Interviewer: The target is the archaeal 50S ribosomal protein L18e, with this sequence: MVKGPEDIRTIEAIKTLTAGKTAQKSKMFGLLAKTLKAPRRARPSINLDKISRFSQPKSVVVIAGKVLGAGKLSHPVDIVALTFSEQATKKIEDAGGAARDFKWLVKNGSKGVILLK

The starting minibinder is: QEYFELEELFEDASGVFFVFPDPDGDSYYYMFVYNGQLALYEESTDRLYYLTAREAVEKTGMSREDVLFHYRALAEEYGLPSLEELLQ

Computed backbone of the complex, before any changes:
């Protein structure tokens, strides 16, 4: 069975996190990879309201799942997730932040993150 | 003090984890709500500590402002004691 681009994205994210786990001895990257291996319905789906409540300007927020566009984000946040709705991406950028992938996380996540599920 | 695997804690704990490096170098701390209390998981030892917010600031050595903000958000969401405990 041929699966779509999102399956390829998931496979590449798992590979990236697994390599980062080994290279940096990070249990967090292993945990994220395991979460992404789970069925899609078991992965978190997080709205911008929750991200806004737990973050500050320049926070790094990590979701092993999807970011949805409901709610407001009024400060810049780097948000790492597997997928973003188009509305979420726009709101993140309008607030001065960025939608990031897991390659960015492995490179830039060493100073601390907020992990949501 | 008990030994835990992070994956087990992640399944049972709150949906919010503040993850930050140990200032002494090669490990991470995870701060979250577990069993209705503020908990700190130490990655290098697999140990879980139950701490006050003040103890968490002192133990972690991270930005006090960031830890206190995170504590306030956790306290509001999960019913932890107020910031007045930080004054004791």
């Amino acid at each position: 069975m041929v699966k779509g681009p999102e399956d390829i994205r998931t496979i590449e994210a798992i590979k990236t996190l697994t390599a980062g786990k080994t290279a940096q001895k990070s249990k967090m990257f292993g945990l994220l990879a395991k979460t992404l291996k789970a069925p899609r319905r078991a992965r978190p789906s997080i709205n911008l309201d929750k991200i806004s409540r737990f973050s500050q300007p320049k926070s790094v927020v990590v979701i092993a799942g999807k970011v949805l566009g409901a709610g407001k984000l009024s400060h810049p946040v780097d948000i790492v997730a597997l997928t973003f709705s188009e509305q979420a991406t726009k709101k993140i950028e309008d607030a001065g932040g960025a939608a990031r992938d897991f390659k960015w996380l492995v490179k830039n996540g060493s100073k601390g993150v907020i992990l949501l599920k | 003090q008990e030994y835990f695997e992070l994956e087990e804690l992640f399944e049972d704990a709150s949906g919010v984890f503040f993850v930050f490096p140990d200032p002494d170098g090669d490990s991470y701390y995870y701060m979250f709500v577990y069993n209705g209390q503020l908990a700190l998981y130490e990655e290098s030892t697999d140990r879980l500590y139950y701490l006050t917010a003040r103890e968490a600031v002192e133990k972690t050595g991270m930005s006090r402002e960031d830890v206190l903000f995170h504590y306030r958000a956790l306290a509001e969401e999960y019913g932890l004691p107020s910031l007045e405990e930080l004054l004791q």

Designer: Every structure and every effect on binding here is computed by a prediction model, and none is measured.

Interviewer: The first mutant has aspartate in place of the binder's Gly15, a loop residue whose backbone hydrogen-bonds to that of target Lys117, and alanine in place of Met62, which has no lasting contact with the target. How does it fare?

Designer: It comes out ahead in the prediction and becomes the incumbent. Asp15 keeps the backbone bond, rests against Lys117 and forms a salt bridge with target Lys50, while binder Ala13 gains a backbone bond to Lys117. An acid plausibly suits these lysines, though Ala62, still out of contact, could also contribute.

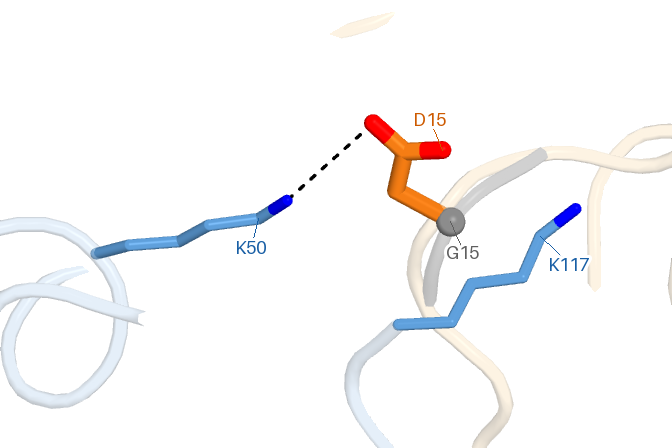
Aspartate in place of Gly15 near target Lys50 and Lys117, with the old residue gray, the new one orange and the target's residues blue. Here and below, any dashes link polar atoms that lie close in one sampled model; the discussion ignores those that don't recur across predictions.

Interviewer: Next come tyrosine in place of Ala13, glutamine in place of Ser14 and asparagine in place of Glu43. Ser14 only grazes target Lys117, while Glu43 lies against target Ser26 and Lys27 and hydrogen-bonds to the latter's backbone.

Designer: This is predicted to destabilize the complex greatly. Tyr13 loses the bond to Lys117, and Gln14 remains marginal. Asn43 still bonds to Lys27, now through its own backbone, but leaves Ser26. Binder Tyr30 also lets go of target Met28, and binder Phe17 of Lys117. Two patches seem to loosen at once.

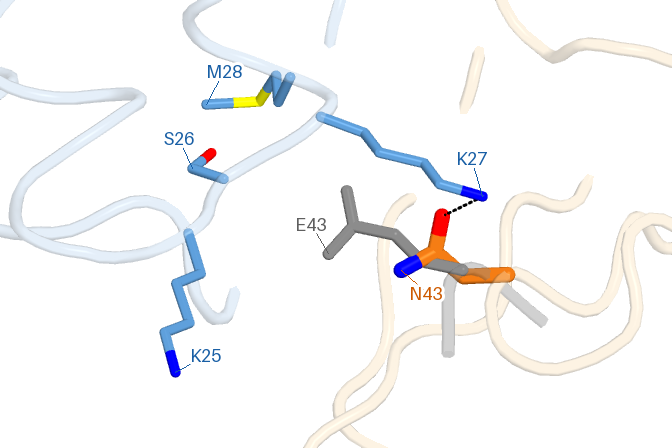
Asparagine in place of Glu43, with target Lys25, Ser26, Lys27 and Met28.

Interviewer: What about lysine in place of Glu7, tyrosine in place of Phe17 and alanine in place of Pro21? The originals touch target Lys34, Lys117 and Lys111 respectively, and Phe17 pairs its strand backbone with target Leu115.

Designer: That mutant is expected to reduce affinity. Those contacts all survive, and Tyr17 even adds packing with Leu115, so they don't explain the result. Lys7 may be repelled by Lys34, or the strand may miss proline's rigidity.

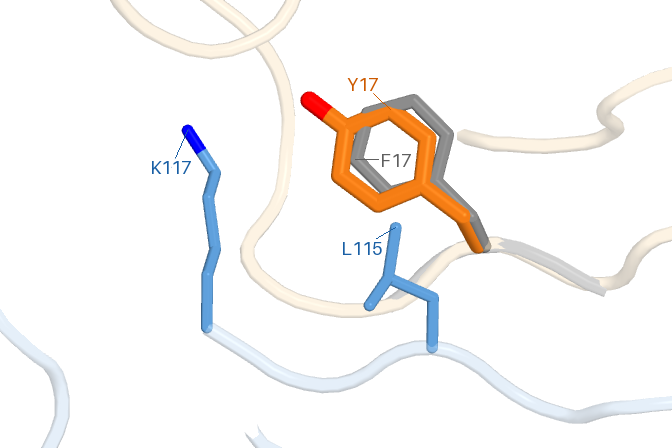
Tyrosine in place of Phe17, with target Leu115 and Lys117.

Interviewer: Take tryptophan in place of Phe10, and glutamate in place of both Phe17 and Phe18. From the first helix, Phe10 meets target Leu31, Leu115 and Lys117. Phe18, in the first strand, meets target Phe54 and Ile114.

Designer: It falls far behind in the prediction. Trp10 holds the old contacts, but the glutamates hardly reach Leu115 and Ile114, and the backbone pairing at position 17 disappears. Charges probably fit poorly against this greasy target strand.

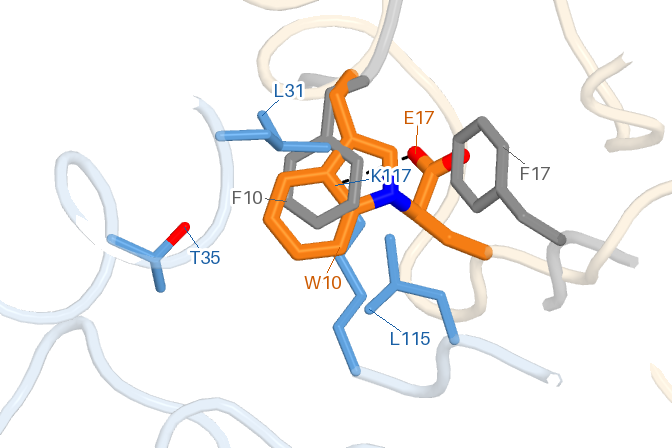
Tryptophan in place of Phe10 and glutamate in place of Phe17, with target Leu31, Thr35, Leu115 and Lys117.

Interviewer: And isoleucine in place of Phe17, tryptophan in place of Phe18, and glutamine in place of Tyr41, which hydrogen-bonds to target Lys27 from the third strand?

Designer: The prediction puts it behind the incumbent. Ile17 stays paired with target Leu115 but misses Lys117, and Trp18 keeps target Ile114 but not Phe54. Gln41 and binder Leu6 both lose Lys27. A weaker hold on the lysines may be the cost.

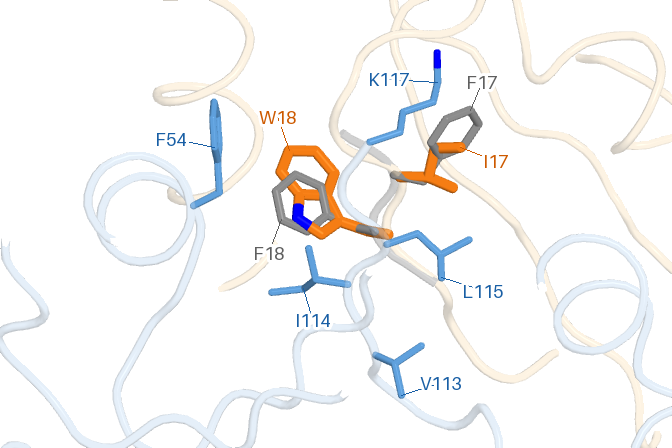
Isoleucine in place of Phe17 and tryptophan in place of Phe18, with target Phe54, Val113, Ile114, Leu115 and Lys117.

Interviewer: Now leucine in place of Glu7, beside target Lys34; glycine in place of Asp26, which brushes target Gln24 and Lys25; and lysine in place of Glu43, against target Ser26 and Lys27.

Designer: Affinity is expected to drop sharply. Leu7 adds contact with target Leu31, but Gly26 loses touch, Lys43 only skims Lys25 and Lys27, and Tyr30 again releases target Met28. Positive charge likely sits badly among those lysines.

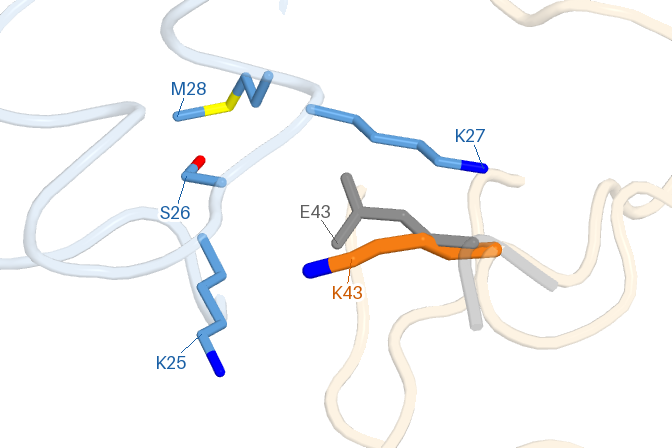
Lysine in place of Glu43, with target Lys25, Ser26, Lys27 and Met28.

Interviewer: Suppose we have glycine in place of Glu5, histidine in place of Phe10 and glutamate in place of Asp26. Both original acids just skirt the target, whereas Phe10 nestles against its Leu31, Leu115 and Lys117.

Designer: That is predicted to destabilize the complex. His10 keeps Lys117 but loses both leucines, and neither Gly5 nor Glu26 makes lasting contact. A smaller, more polar ring probably covers the hydrophobic patch less well.

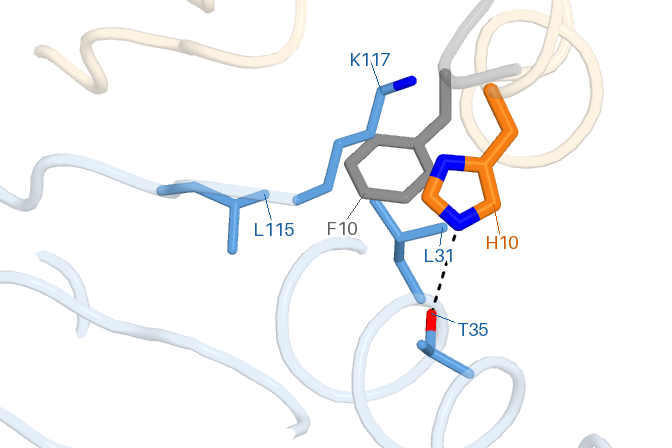
Histidine in place of Phe10, with target Leu31, Thr35, Leu115 and Lys117.

Interviewer: How about glycine in place of Leu6 and threonine in place of Val19? Leu6 leans on target Lys27 and Leu31. Val19 touches target Met28 and Val113 and pairs with the Val113 backbone.

Designer: It comes out behind in the prediction. Thr19 keeps the pairing, adds a hydrogen bond to Val113 and reaches Leu115, but leaves Met28. Gly6 gives up nearly everything, and Phe10 slips off target Leu115 and Lys117. New polar contacts, including a salt bridge from binder Glu11 to target Lys34, apparently cannot replace the lost packing.

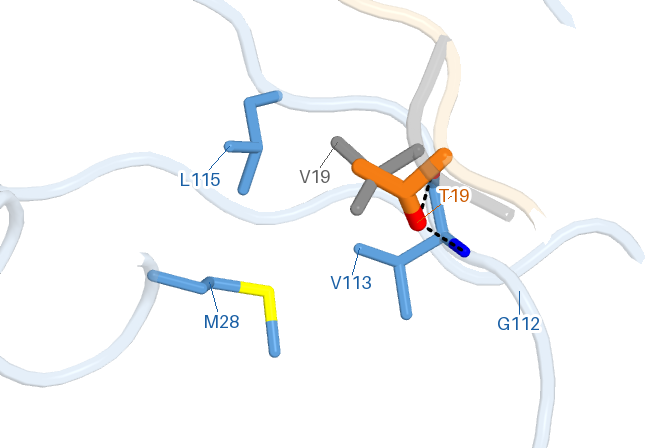
Threonine in place of Val19, with target Met28, Gly112, Val113 and Leu115.

Interviewer: Then aspartate in place of Ser14, at the edge of target Lys117; glycine in place of Asp15, the partner of target Lys50; and glutamate in place of the binder's Arg54, which is out of contact.

Designer: Predicted affinity is about unchanged, and the incumbent stays. Gly15 keeps the backbone bond but has no salt bridge, and Asp14 only grazes Lys117. Either that bridge matters little or the new acids compensate, so Asp15 cannot be called essential.

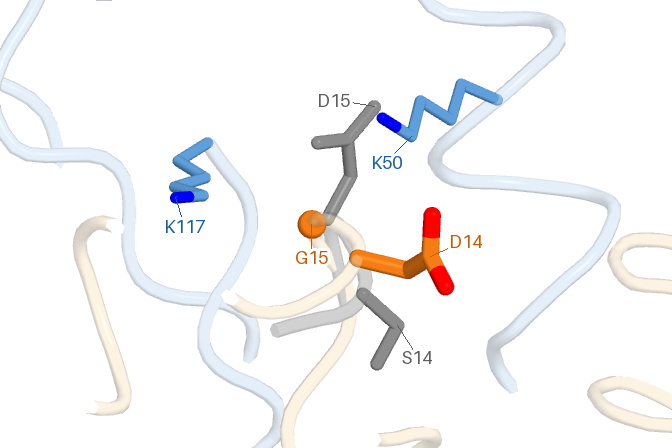
Glycine in place of Asp15 and aspartate in place of Ser14, with target Lys50 and Lys117.

Interviewer: Consider tyrosine in place of Phe18, which touches target Phe54 and Ile114, with leucine in place of Met31 and asparagine in place of Ser82, both away from the contact surface.

Designer: This mutant is predicted to stabilize the complex, and all three changes pass into the new incumbent. Tyr18 shifts onto target Gly112 and Val113, while the binder's Leu31 and Asn82 stay out of contact. The ring may sit better there, or the others may help the fold; the credit cannot be divided.

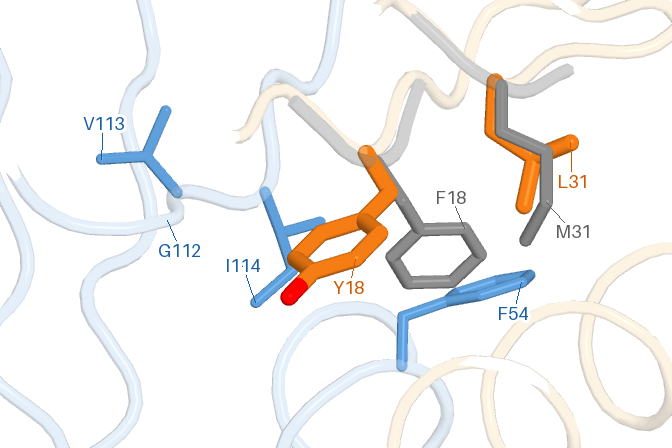
Tyrosine in place of Phe18 and leucine in place of Met31, with target Phe54, Gly112, Val113 and Ile114.

Interviewer: What of tyrosine in place of Phe10, against target Leu31, Leu115 and Lys117, and phenylalanine in place of Tyr28, against target Ser26?

Designer: It draws level in the prediction and is not kept. Both rings retain their contacts, suggesting that the hydroxyl matters little at either site.

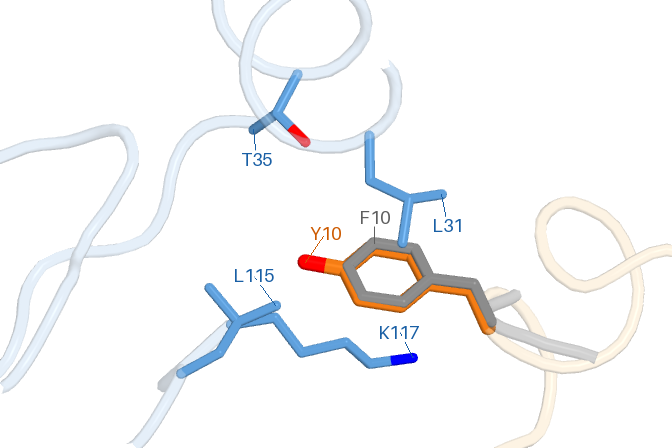
Tyrosine in place of Phe10, with target Leu31, Thr35, Leu115 and Lys117.

Interviewer: Take tyrosine in place of Phe10 again, with alanine in place of the non-contacting Phe4 and tryptophan in place of Phe17, which now lies on target Leu115 and Lys117.

Designer: No real shift in affinity is expected, so the incumbent stands. Trp17 extends to target Leu31. Tyr10 hydrogen-bonds to target Thr35 but leaves Leu115, and Val19 loses its packing with target Val113. Gains and losses may cancel.

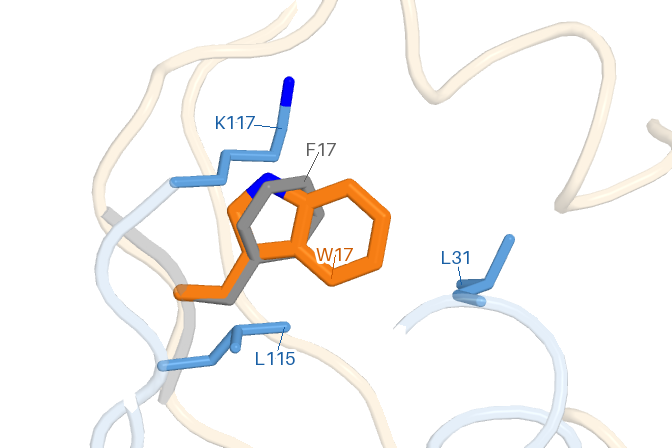
Tryptophan in place of Phe17, with target Leu31, Leu115 and Lys117.

Interviewer: And glutamine in place of Glu7, currently touching target Leu31, with methionine in place of Leu74, which brushes target Phe54?

Designer: The prediction is essentially a tie, and neither is adopted. Gln7 touches Leu31 and Lys34, while Met74 stays peripheral. Position 7 does not appear to need a negative charge.

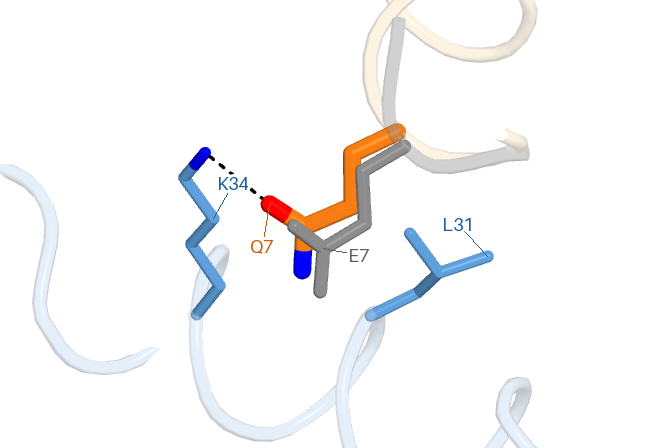
Glutamine in place of Glu7, with target Leu31 and Lys34.

Interviewer: Next is arginine in place of Pro21, which rests on target Lys111, and tryptophan in place of Glu43, beside target Ser26 and Lys27.

Designer: A large loss of stability is predicted for the complex. Arg21 scarcely meets Lys111, and Trp43 touches Lys27 without the hydrogen bond or the Ser26 contact. Tyr18 moves back to target Phe54 and Ile114, and Val19 leaves target Met28. Every mutant replacing Glu43 has fared much worse, which points to that acid, although it never changes alone.

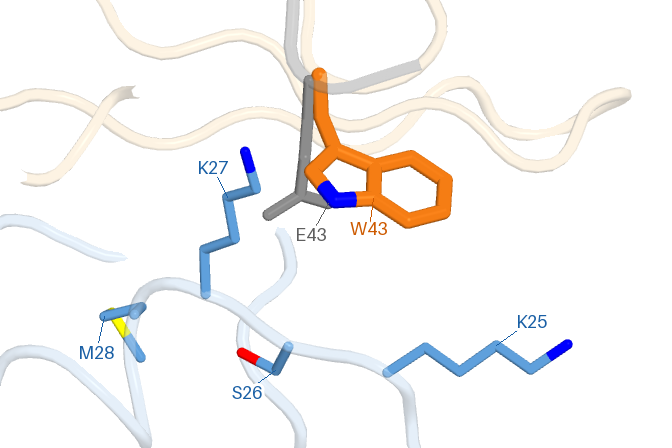
Tryptophan in place of Glu43, with target Lys25, Ser26, Lys27 and Met28.

Interviewer: What happens with serine in place of Tyr30 and glutamate in place of Tyr41? Tyr30 lies against target Met28 and hydrogen-bonds to its backbone, and Tyr41 bonds to target Lys27.

Designer: The mutant lands far behind in the prediction. Both shorter side chains hardly reach their partners, even with glutamate's complementary charge. Binder Leu6, Val19 and Tyr28 also lose target Lys27, Met28 and Ser26 respectively. The tyrosines probably supply the reach and bulk that seat this patch.

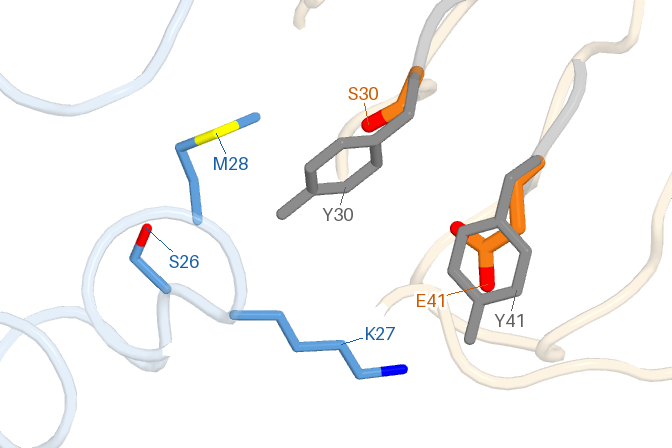
Serine in place of Tyr30 and glutamate in place of Tyr41, with target Ser26, Lys27 and Met28.

Interviewer: Now tryptophan in place of Phe17, on target Leu115 and Lys117; lysine in place of Asp26, now salt-bridged to target Lys25; and phenylalanine in place of Tyr28, on target Ser26.

Designer: Predicted affinity stays about the same, and the incumbent remains. Trp17 again reaches target Leu31, while Phe10 leaves Leu115 and Phe28 holds Ser26. Lys26 loses the bridge, but binder Glu5 gains one with target Lys27, perhaps offsetting it.

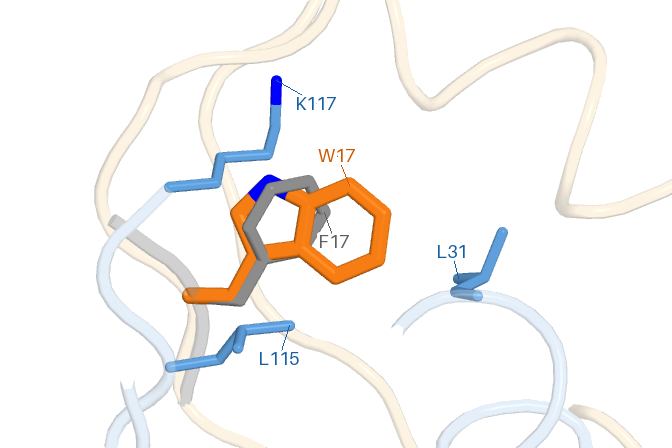
Tryptophan in place of Phe17, with target Leu31, Leu115 and Lys117.

Interviewer: Which design is best overall?

Designer: The incumbent carrying Asp15, Tyr18, Leu31, Ala62 and Asn82. It comes out far ahead of the start in the prediction, with a confidently modelled interface. Its sequence is: QEYFELEELFEDASDVFYVFPDPDGDSYYYLFVYNGQLALYEESTDRLYYLTAREAVEKTGASREDVLFHYRALAEEYGLPNLEELLQ

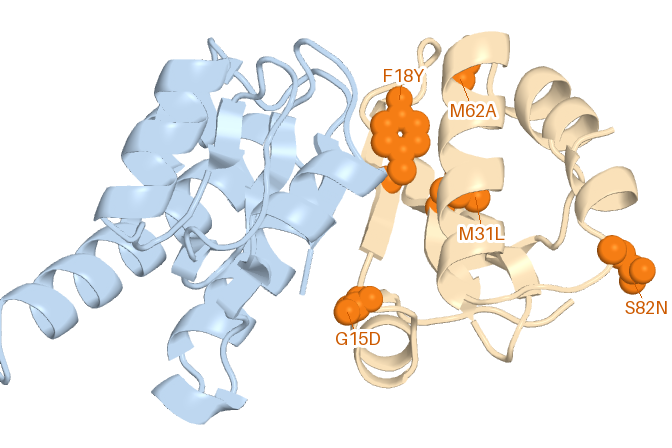
The whole final complex, with the target pale blue, the binder pale orange and side chains that differ from the start as orange spheres.

Interviewer: What does this target want from a binder?

Designer: The predictions favor a binder strand paired through positions 17 and 19 with target Leu115 and Val113, surrounded by hydrophobic packing. That means phenylalanine or tyrosine at 10, phenylalanine or tryptophan at 17, tyrosine at 18, and nonpolar Leu6 and Val19. Around target Ser26, Lys27 and Met28, they favor Tyr30, Tyr41 and Glu43, which combine packing with hydrogen bonds. Binder Val16, Phe69, Ala73 and Glu77 cover target Phe54, though they are untested here.

The salt bridges at binder positions 15 and 26 look negotiable. The predictions disfavor acids at 17 and 18, smaller side chains at 6, 10, 30 and 41, replacing Pro21 or Glu43, and positive charges at 7, 21 and 43, which face target lysines. Since the changes all come in groups, each single-position preference remains an inference.